# Side-chain recognition between a minibinder and an acylphosphatase

The target was an acylphosphatase from the Terrabacteria group.

Target sequence: MKKIRIQVQGRVQGVGFRYTTKLLADRMGIQGSVKNESDGSVTIEAIGEEKQVDAFVEAVKDSPSPSGKVTSTKIQEDPSIKERTSFDVEYGY

Starting minibinder: SKLKISEKEVEKIADDIIKIKEKNPNADDDEFFDKSPYLQRVLSYVYFEKPERLIILVAVLQGIAKGLIPEGEILSHVRTAIEIVLQ

Computed backbone of the complex, before any changes:
């Protein structure tokens, strides 16, 4: 299982971004979470098989929501990310 | 395949949005999607089948979230948006 954190910049809050990211993750068999940050960015935690996680990263770079736009991503492997059984939208404000 | 959604289901979506905003005045369109099952069906169809129409749905939901659409007009705007995106 590969565990990564993706920091996403762009027009990524309030354009269906978090829920469309969940739809994409569920389709691809990715567990984890997506959360808005106070600085306007989005943090994604992704857990899954290496090939599926790598494909999910490419899909995120191409913007999950056609209503938004991803302008940059920063990706870090992080083994400390908690295991999950689903991909969840989080509201940690 | 074409998604069919009844007027009762449209009314339920509008009711869900109203209740979500009552519980969280800062709720945005992602929270409406996450917490309204009939809206999720519409979103999933549009995202995978008619992705170019997603902006129509998002724009109405953002207008509701920002208080640009008064509560008494939510059902009308939701109905119209759903009719357009499902054609």
């Amino acid at each position: 299982m590969k565990k990564i954190r993706i920091q996403v910049q762009g027009r990524v809050q309030g354009v269906g971004f978090r829920y469309t990211t969940k739809l994409l993750a569920d389709r691809m068999g990715i567990q984890g979470s997506v959360k808005n940050e106070s600085d306007g960015s989005v943090t994604i935690e992704a857990i899954g098989e290496e090939k599926q996680v790598d494909a999910f990263v490419e899909a995120v770079k191409d913007s999950p929501s056609p209503s938004g736009k991803v302008t940059s991503t920063k990706i870090q492997e992080d083994p400390s990310i908690k295991e999950r059984t689903s991909f969840d939208v989080e509201y940690g404000y | 395949s074409k998604l069919k959604i009844s007027e009762k289901e449209v009314e339920k979506i509008a009711d869900d949005i109203i209740k979500i905003k009552e519980k969280n005045p800062n709720a945005d369109d992602d929270e409406f999607f996450d917490k309204s099952p009939y809206l999720q069906r519409v979103l999933s169809y549009v995202y995978f089948e008619k992705p170019e129409r997603l902006i129509i749905l998002v724009a109405v939901l953002q207008g509701i979230a920002k208080g640009l659409i008064p509560e008494g007009e939510i059902l009308s705007h939701v109905r119209t948006a759903i009719e357009i995106v499902l054609q």

All structures and binding outcomes described here were computed, and none was measured.

## The contacts around target L23 and R18

In the first round, the Y47F variant showed improved predicted binding over its parent, the starting design. Y47, in binder helix 3, had rested against target T20, L23 and P64 and hydrogen-bonded to the P64 backbone. Phenylalanine gave up that bond but kept the packing, suggesting that this largely nonpolar patch suited the ring better without its hydroxyl. Y47F was carried forward.

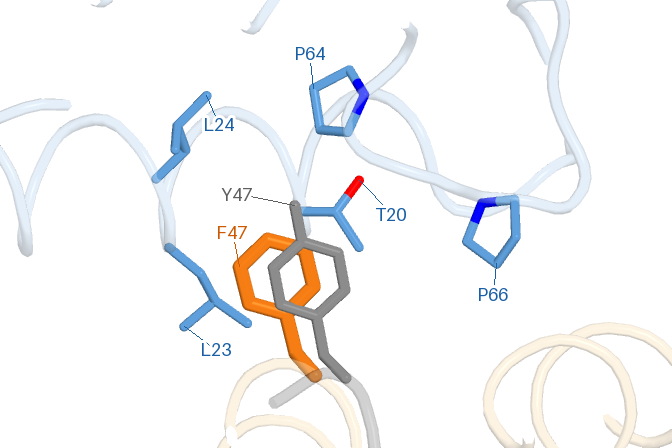
Y47F beside target T20, L23, L24, P64 and P66, with the old side chain gray, the new one orange and target residues blue. In every panel, a dashed line is a polar contact in that particular model; the text goes by what most predictions agree on, which may be fewer bonds.

The F48H variant was predicted to be a far weaker binder than the parent. F48, also in helix 3, had lain against target L23 and R27, whereas histidine only grazed R27. The smaller, more polar ring probably made a poor cover for the leucine.

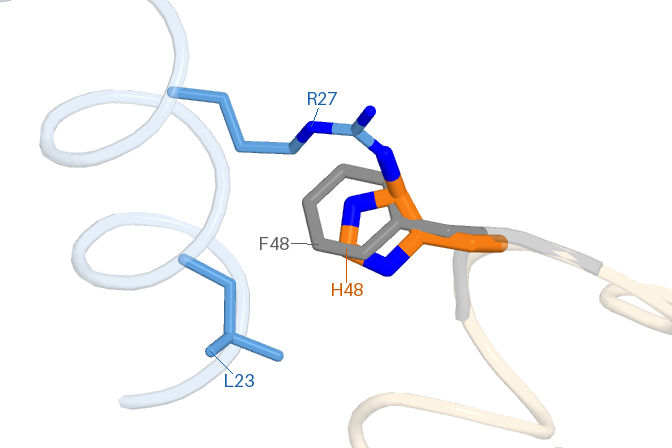
F48H with target L23 and R27.

For D30A, in binder helix 2, the prediction was a loss in affinity. The aspartate had packed against target G16 and R18, formed a salt bridge with R18 and hydrogen-bonded to the backbone of R18 and Y19. Alanine, with no carboxylate to pair with these groups, made only glancing contacts. Binder D29 also lost its hold on target G14, V15 and G16, although binder I55 gained contact with target S67.

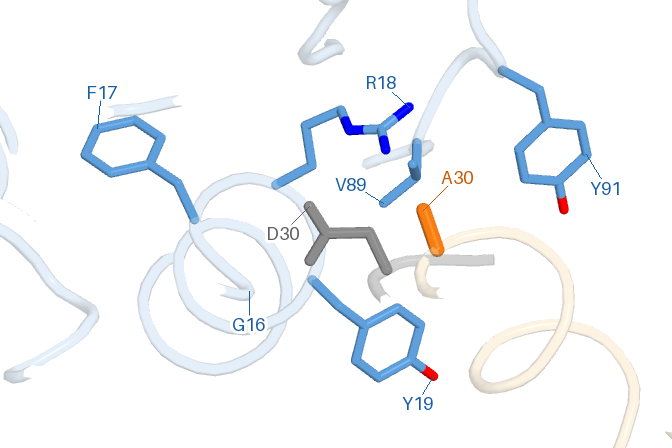
D30A with target G16, F17, R18 and Y19.

Judged against the parent, F48Y conferred diminished binding in the model. Tyrosine still lay against target R27, but exchanged packing on target L23 for a hydrogen bond to its backbone. As with histidine, a more polar ring seemed a poor replacement for nonpolar contact with the leucine.

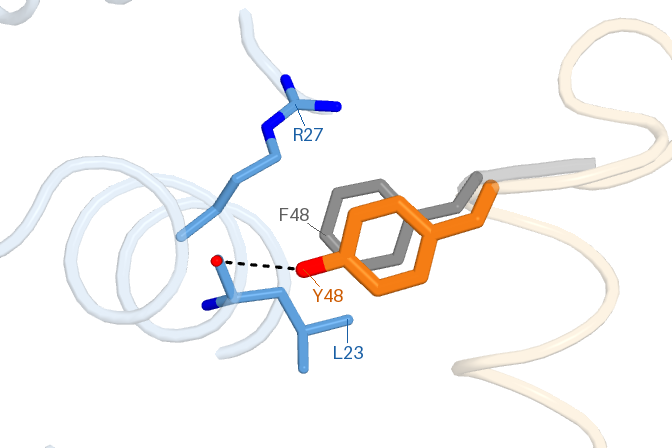
F48Y with target L23 and R27.

## The target loops at V15 and Y91

Applied to binder helix 4, V58Y was predicted to be highly detrimental to binding. Valine had sat against target V15 and S67. Tyrosine left both for target G16, T20, S65 and P66, and binder D29 lost contact with target G14. The ring was probably too large for the space that valine occupied.

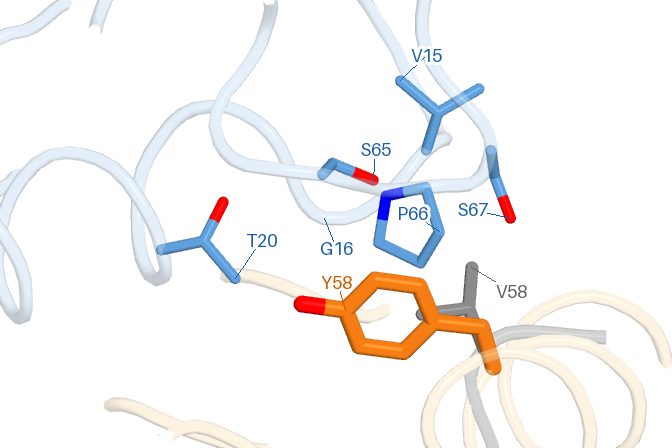
V58Y among target V15, G16, T20, S65, P66 and S67.

Against the target, the D34P form was computed to perform worse than the parent. D34, in binder helix 2, had touched target Y19 and Y91 and hydrogen-bonded to Y91. Proline kept only the Y91 packing. Elsewhere, binder D29 gained a hydrogen bond to the target V15 backbone, and binder V58 lost target S67. The missing aspartate contacts offered a likely explanation, perhaps compounded by proline straining the helix.

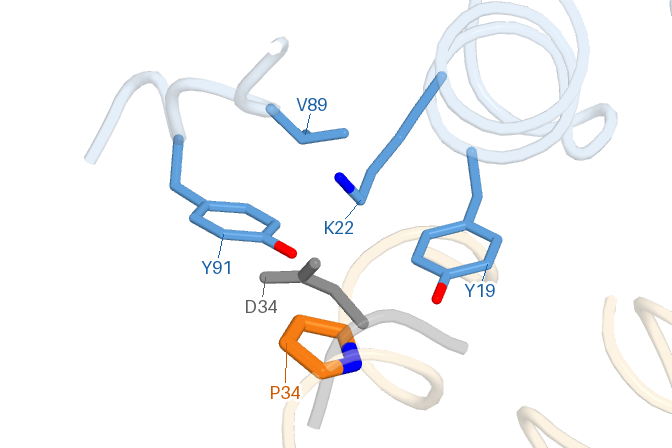
D34P with target Y19, K22, V89 and Y91.

The V58I variant showed improved binding in the prediction. Isoleucine met the same target residues as valine, V15 and S67, so no new partner explained the gain. Its extra carbon may have filled the site more snugly while preserving the branched aliphatic shape that tyrosine lacked. V58I joined Y47F in the parent.

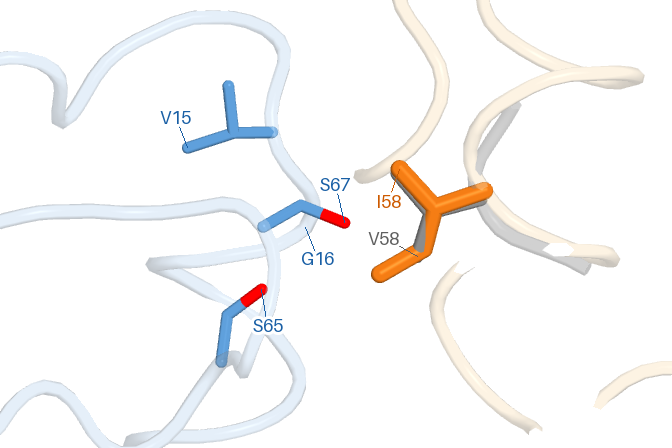
V58I with target V15, G16, S65 and S67.

## Along the target helix from R18 to L23

The S44E variant was about the same as the parent in predicted binding. Serine, in binder helix 3, had scarcely reached target L23, while the longer glutamate packed against it. The added contact brought no evident benefit, and serine was retained.

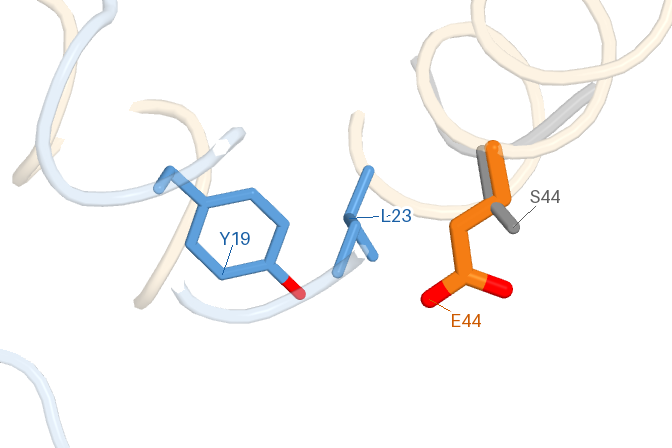
S44E with target Y19 and L23.

For D30V, the calculation pointed to a large loss in affinity. The variant could not be placed reliably on the target, so its contacts remained unknown. Like alanine, valine could supply neither the salt bridge to target R18 nor the side-chain hydrogen bonds to the R18 and Y19 backbone, a plausible reason for both losses.

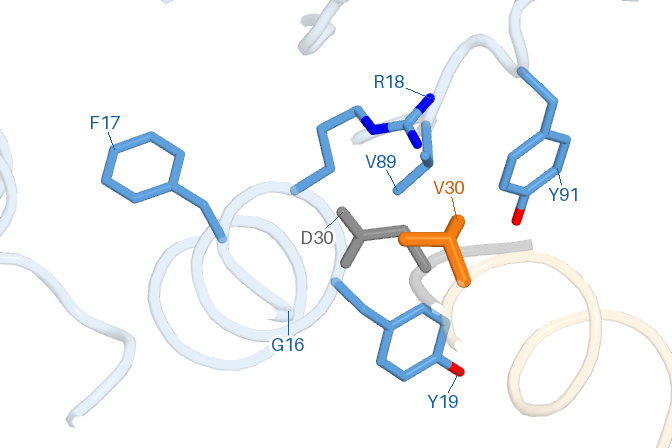
D30V with target G16, F17, R18 and Y19.

Judged against the parent, F33M conferred greatly improved predicted binding. F33, in binder helix 2, had contacted target Y19, and methionine reached target G16 as well. Binder D34 gained target V89 and binder K35 gained target Y91, while binder L43 lost target L23. The flexible chain may have fitted closer to the glycine than a rigid ring could, letting helix 2 settle against the target. F33M was carried forward.

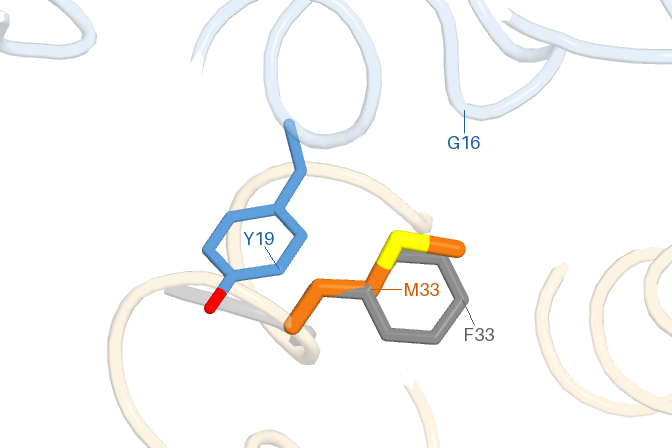
F33M with target G16 and Y19.

Applied to binder helix 3, Q40W was predicted to be severely detrimental to binding. Glutamine had rested on target Y19, and tryptophan added target K22 and L23. However, binder D28 lost its salt bridge to target R18, and binder D30 lost its hydrogen bonds to the target backbone. The bulky indole apparently won its contacts at the expense of this polar network.

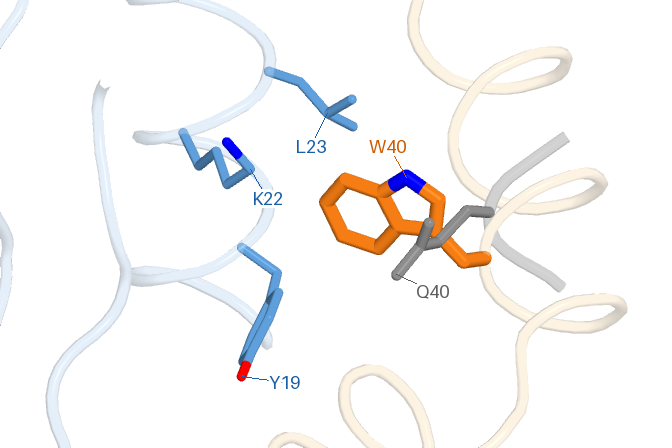
Q40W with target Y19, K22 and L23.

## Binder helix 4 and the target loop around P66

Against the target, the modelled I58Y form performed far worse than the parent. Tyrosine again abandoned target V15 and S67, this time touching G16 and P66 and hydrogen-bonding to T20. Binder D29 lost target V15, and binder F47 lost target L24 and P64. The repeated result supported a size limit at this position.

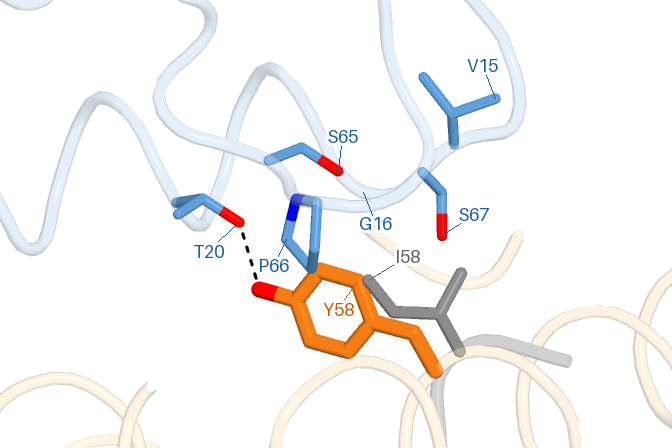
I58Y among target V15, G16, T20, S65, P66 and S67.

The L54Q variant showed sharply reduced predicted binding. Both side chains reached target P66 from binder helix 4, but a polar amide was presumably a poorer partner for the proline ring. Losses also appeared elsewhere: binder D29, D34 and I58 parted from target G14, V89 and V15, respectively.

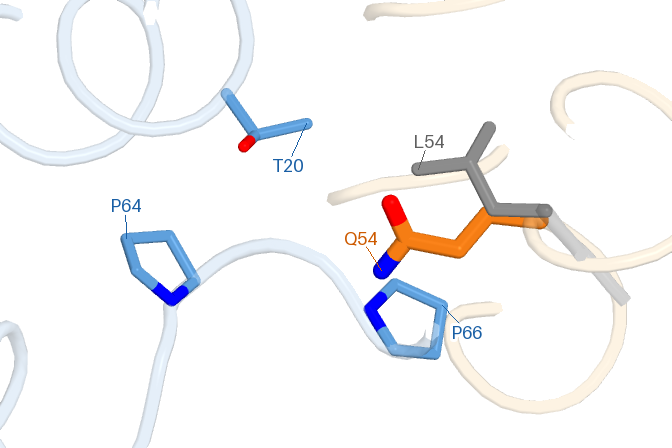
L54Q with target T20, P64 and P66.

## Around target Y19 and L23

The Q40R variant was expected to be a weaker binder than the parent. Arginine lay against target Y19 just as glutamine had, so the contacts did not explain the difference. Its greater length or positive charge may have been unfavorable beside a target helix that already carried R18 and K22.

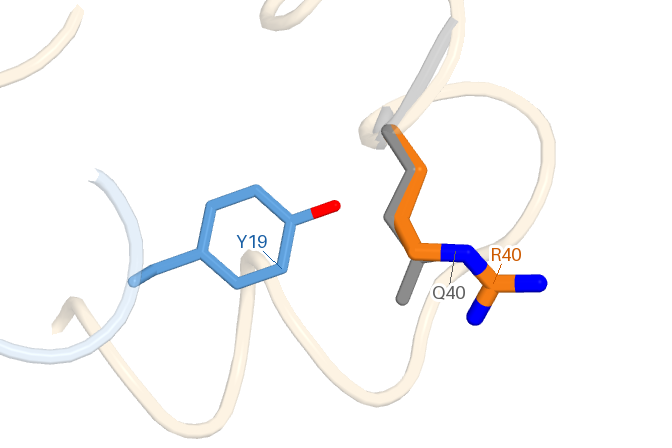
Q40R with target Y19.

For S44E, now tried in the parent containing M33, the prediction was no real difference in affinity. Glutamate again turned a marginal contact with target L23 into packing. A charged side chain perhaps had little to gain from lying against leucine, and the substitution was not kept.

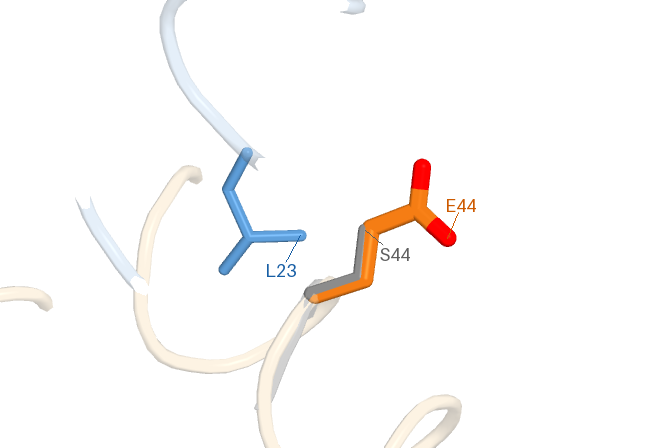
S44E with target L23.

Judged against the parent, D34I conferred diminished computed binding. Isoleucine preserved packing against target V89 and Y91 but lost the contact with target Y19 and the hydrogen bond to Y91. Proline had forfeited the same interactions, which suggested that nonpolar contact alone could not replace the aspartate.

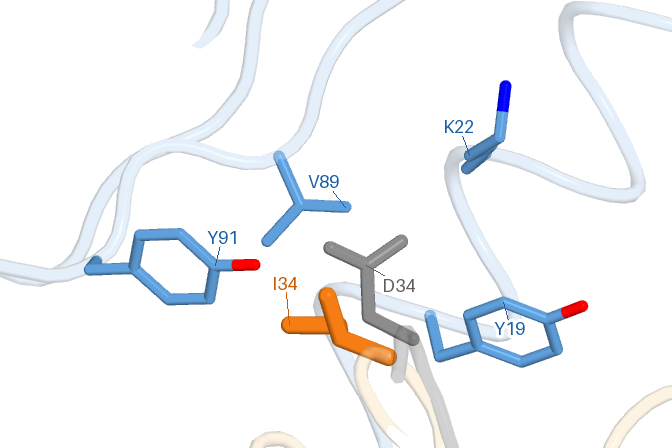
D34I with target Y19, K22, V89 and Y91.

Applied to this binder, Q40V was predicted to be strongly detrimental to binding. Valine still touched target Y19, but binder D29 lost target V15 and binder D34 lost target V89. Every replacement at this position had kept Y19 and fared worse, so glutamine's slender, neutral, polar side chain seemed to matter beyond that contact.

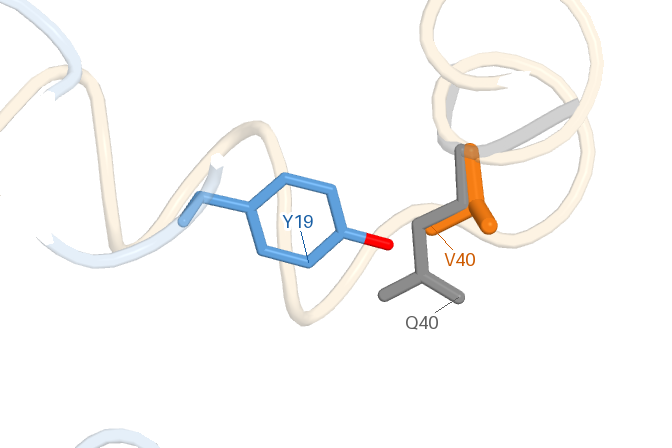
Q40V with target Y19.

Against the target, the F47V form was predicted to perform far worse than the parent. Phenylalanine had spanned target T20, L23, L24 and P64, whereas valine reached only L23. Binder D34, F48 and I55 also lost target V89, L23 and P66, respectively. Although the hydroxyl had been dispensable here, the reach of the ring apparently was not.

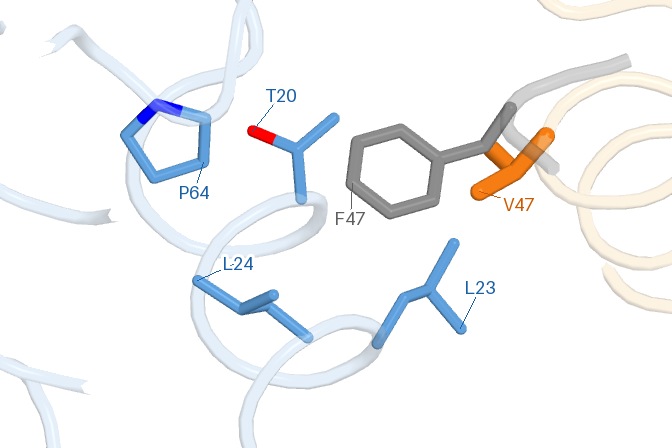
F47V with target T20, L23, L24 and P64.

## What the target asks of a binder

The best design was F33M+Y47F+V58I. It ranked far above the start in predicted binding, and its interface was modelled with confidence.

Final sequence: SKLKISEKEVEKIADDIIKIKEKNPNADDDEFMDKSPYLQRVLSYVFFEKPERLIILIAVLQGIAKGLIPEGEILSHVRTAIEIVLQ

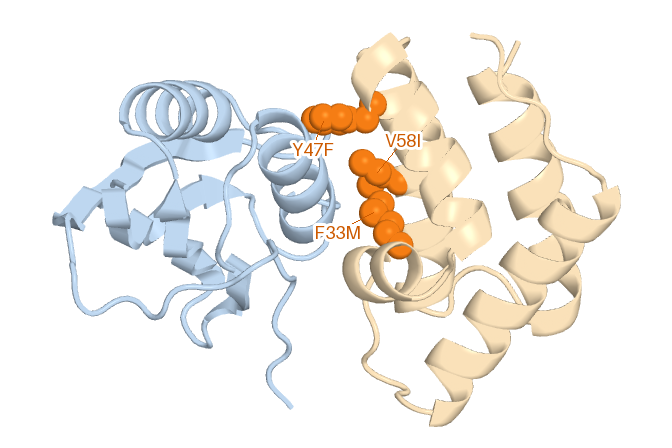
The final complex, with the target pale blue, the binder pale orange and the side chains of F33M+Y47F+V58I as orange spheres.

The predictions favored an acidic cluster in and just before binder helix 2. Binder D28 and D30 paired with target R18, binder D29 and D30 hydrogen-bonded to the target backbone, and binder D34 hydrogen-bonded to target Y91. Every nonpolar replacement tried at D30 or D34 lowered predicted binding.

Beside this cluster, the predictions favored nonpolar side chains matched in shape to their sites. These were methionine at binder position 33 against target G16 and Y19, phenylalanines at 47 and 48 around target L23, leucine at 54 on target P66, and isoleucine at 58 against target V15 and S67. Glutamine was the best residue tried at binder position 40, while 44 accepted serine or glutamate alike.

The predictions disfavored added polarity at binder positions 48 and 54, a short side chain at 47, and large aromatic rings at 40 and 58. Those large rings touched more target residues than the side chains they replaced, yet cost contacts elsewhere, so a substitution was best judged by its effect on the whole interface.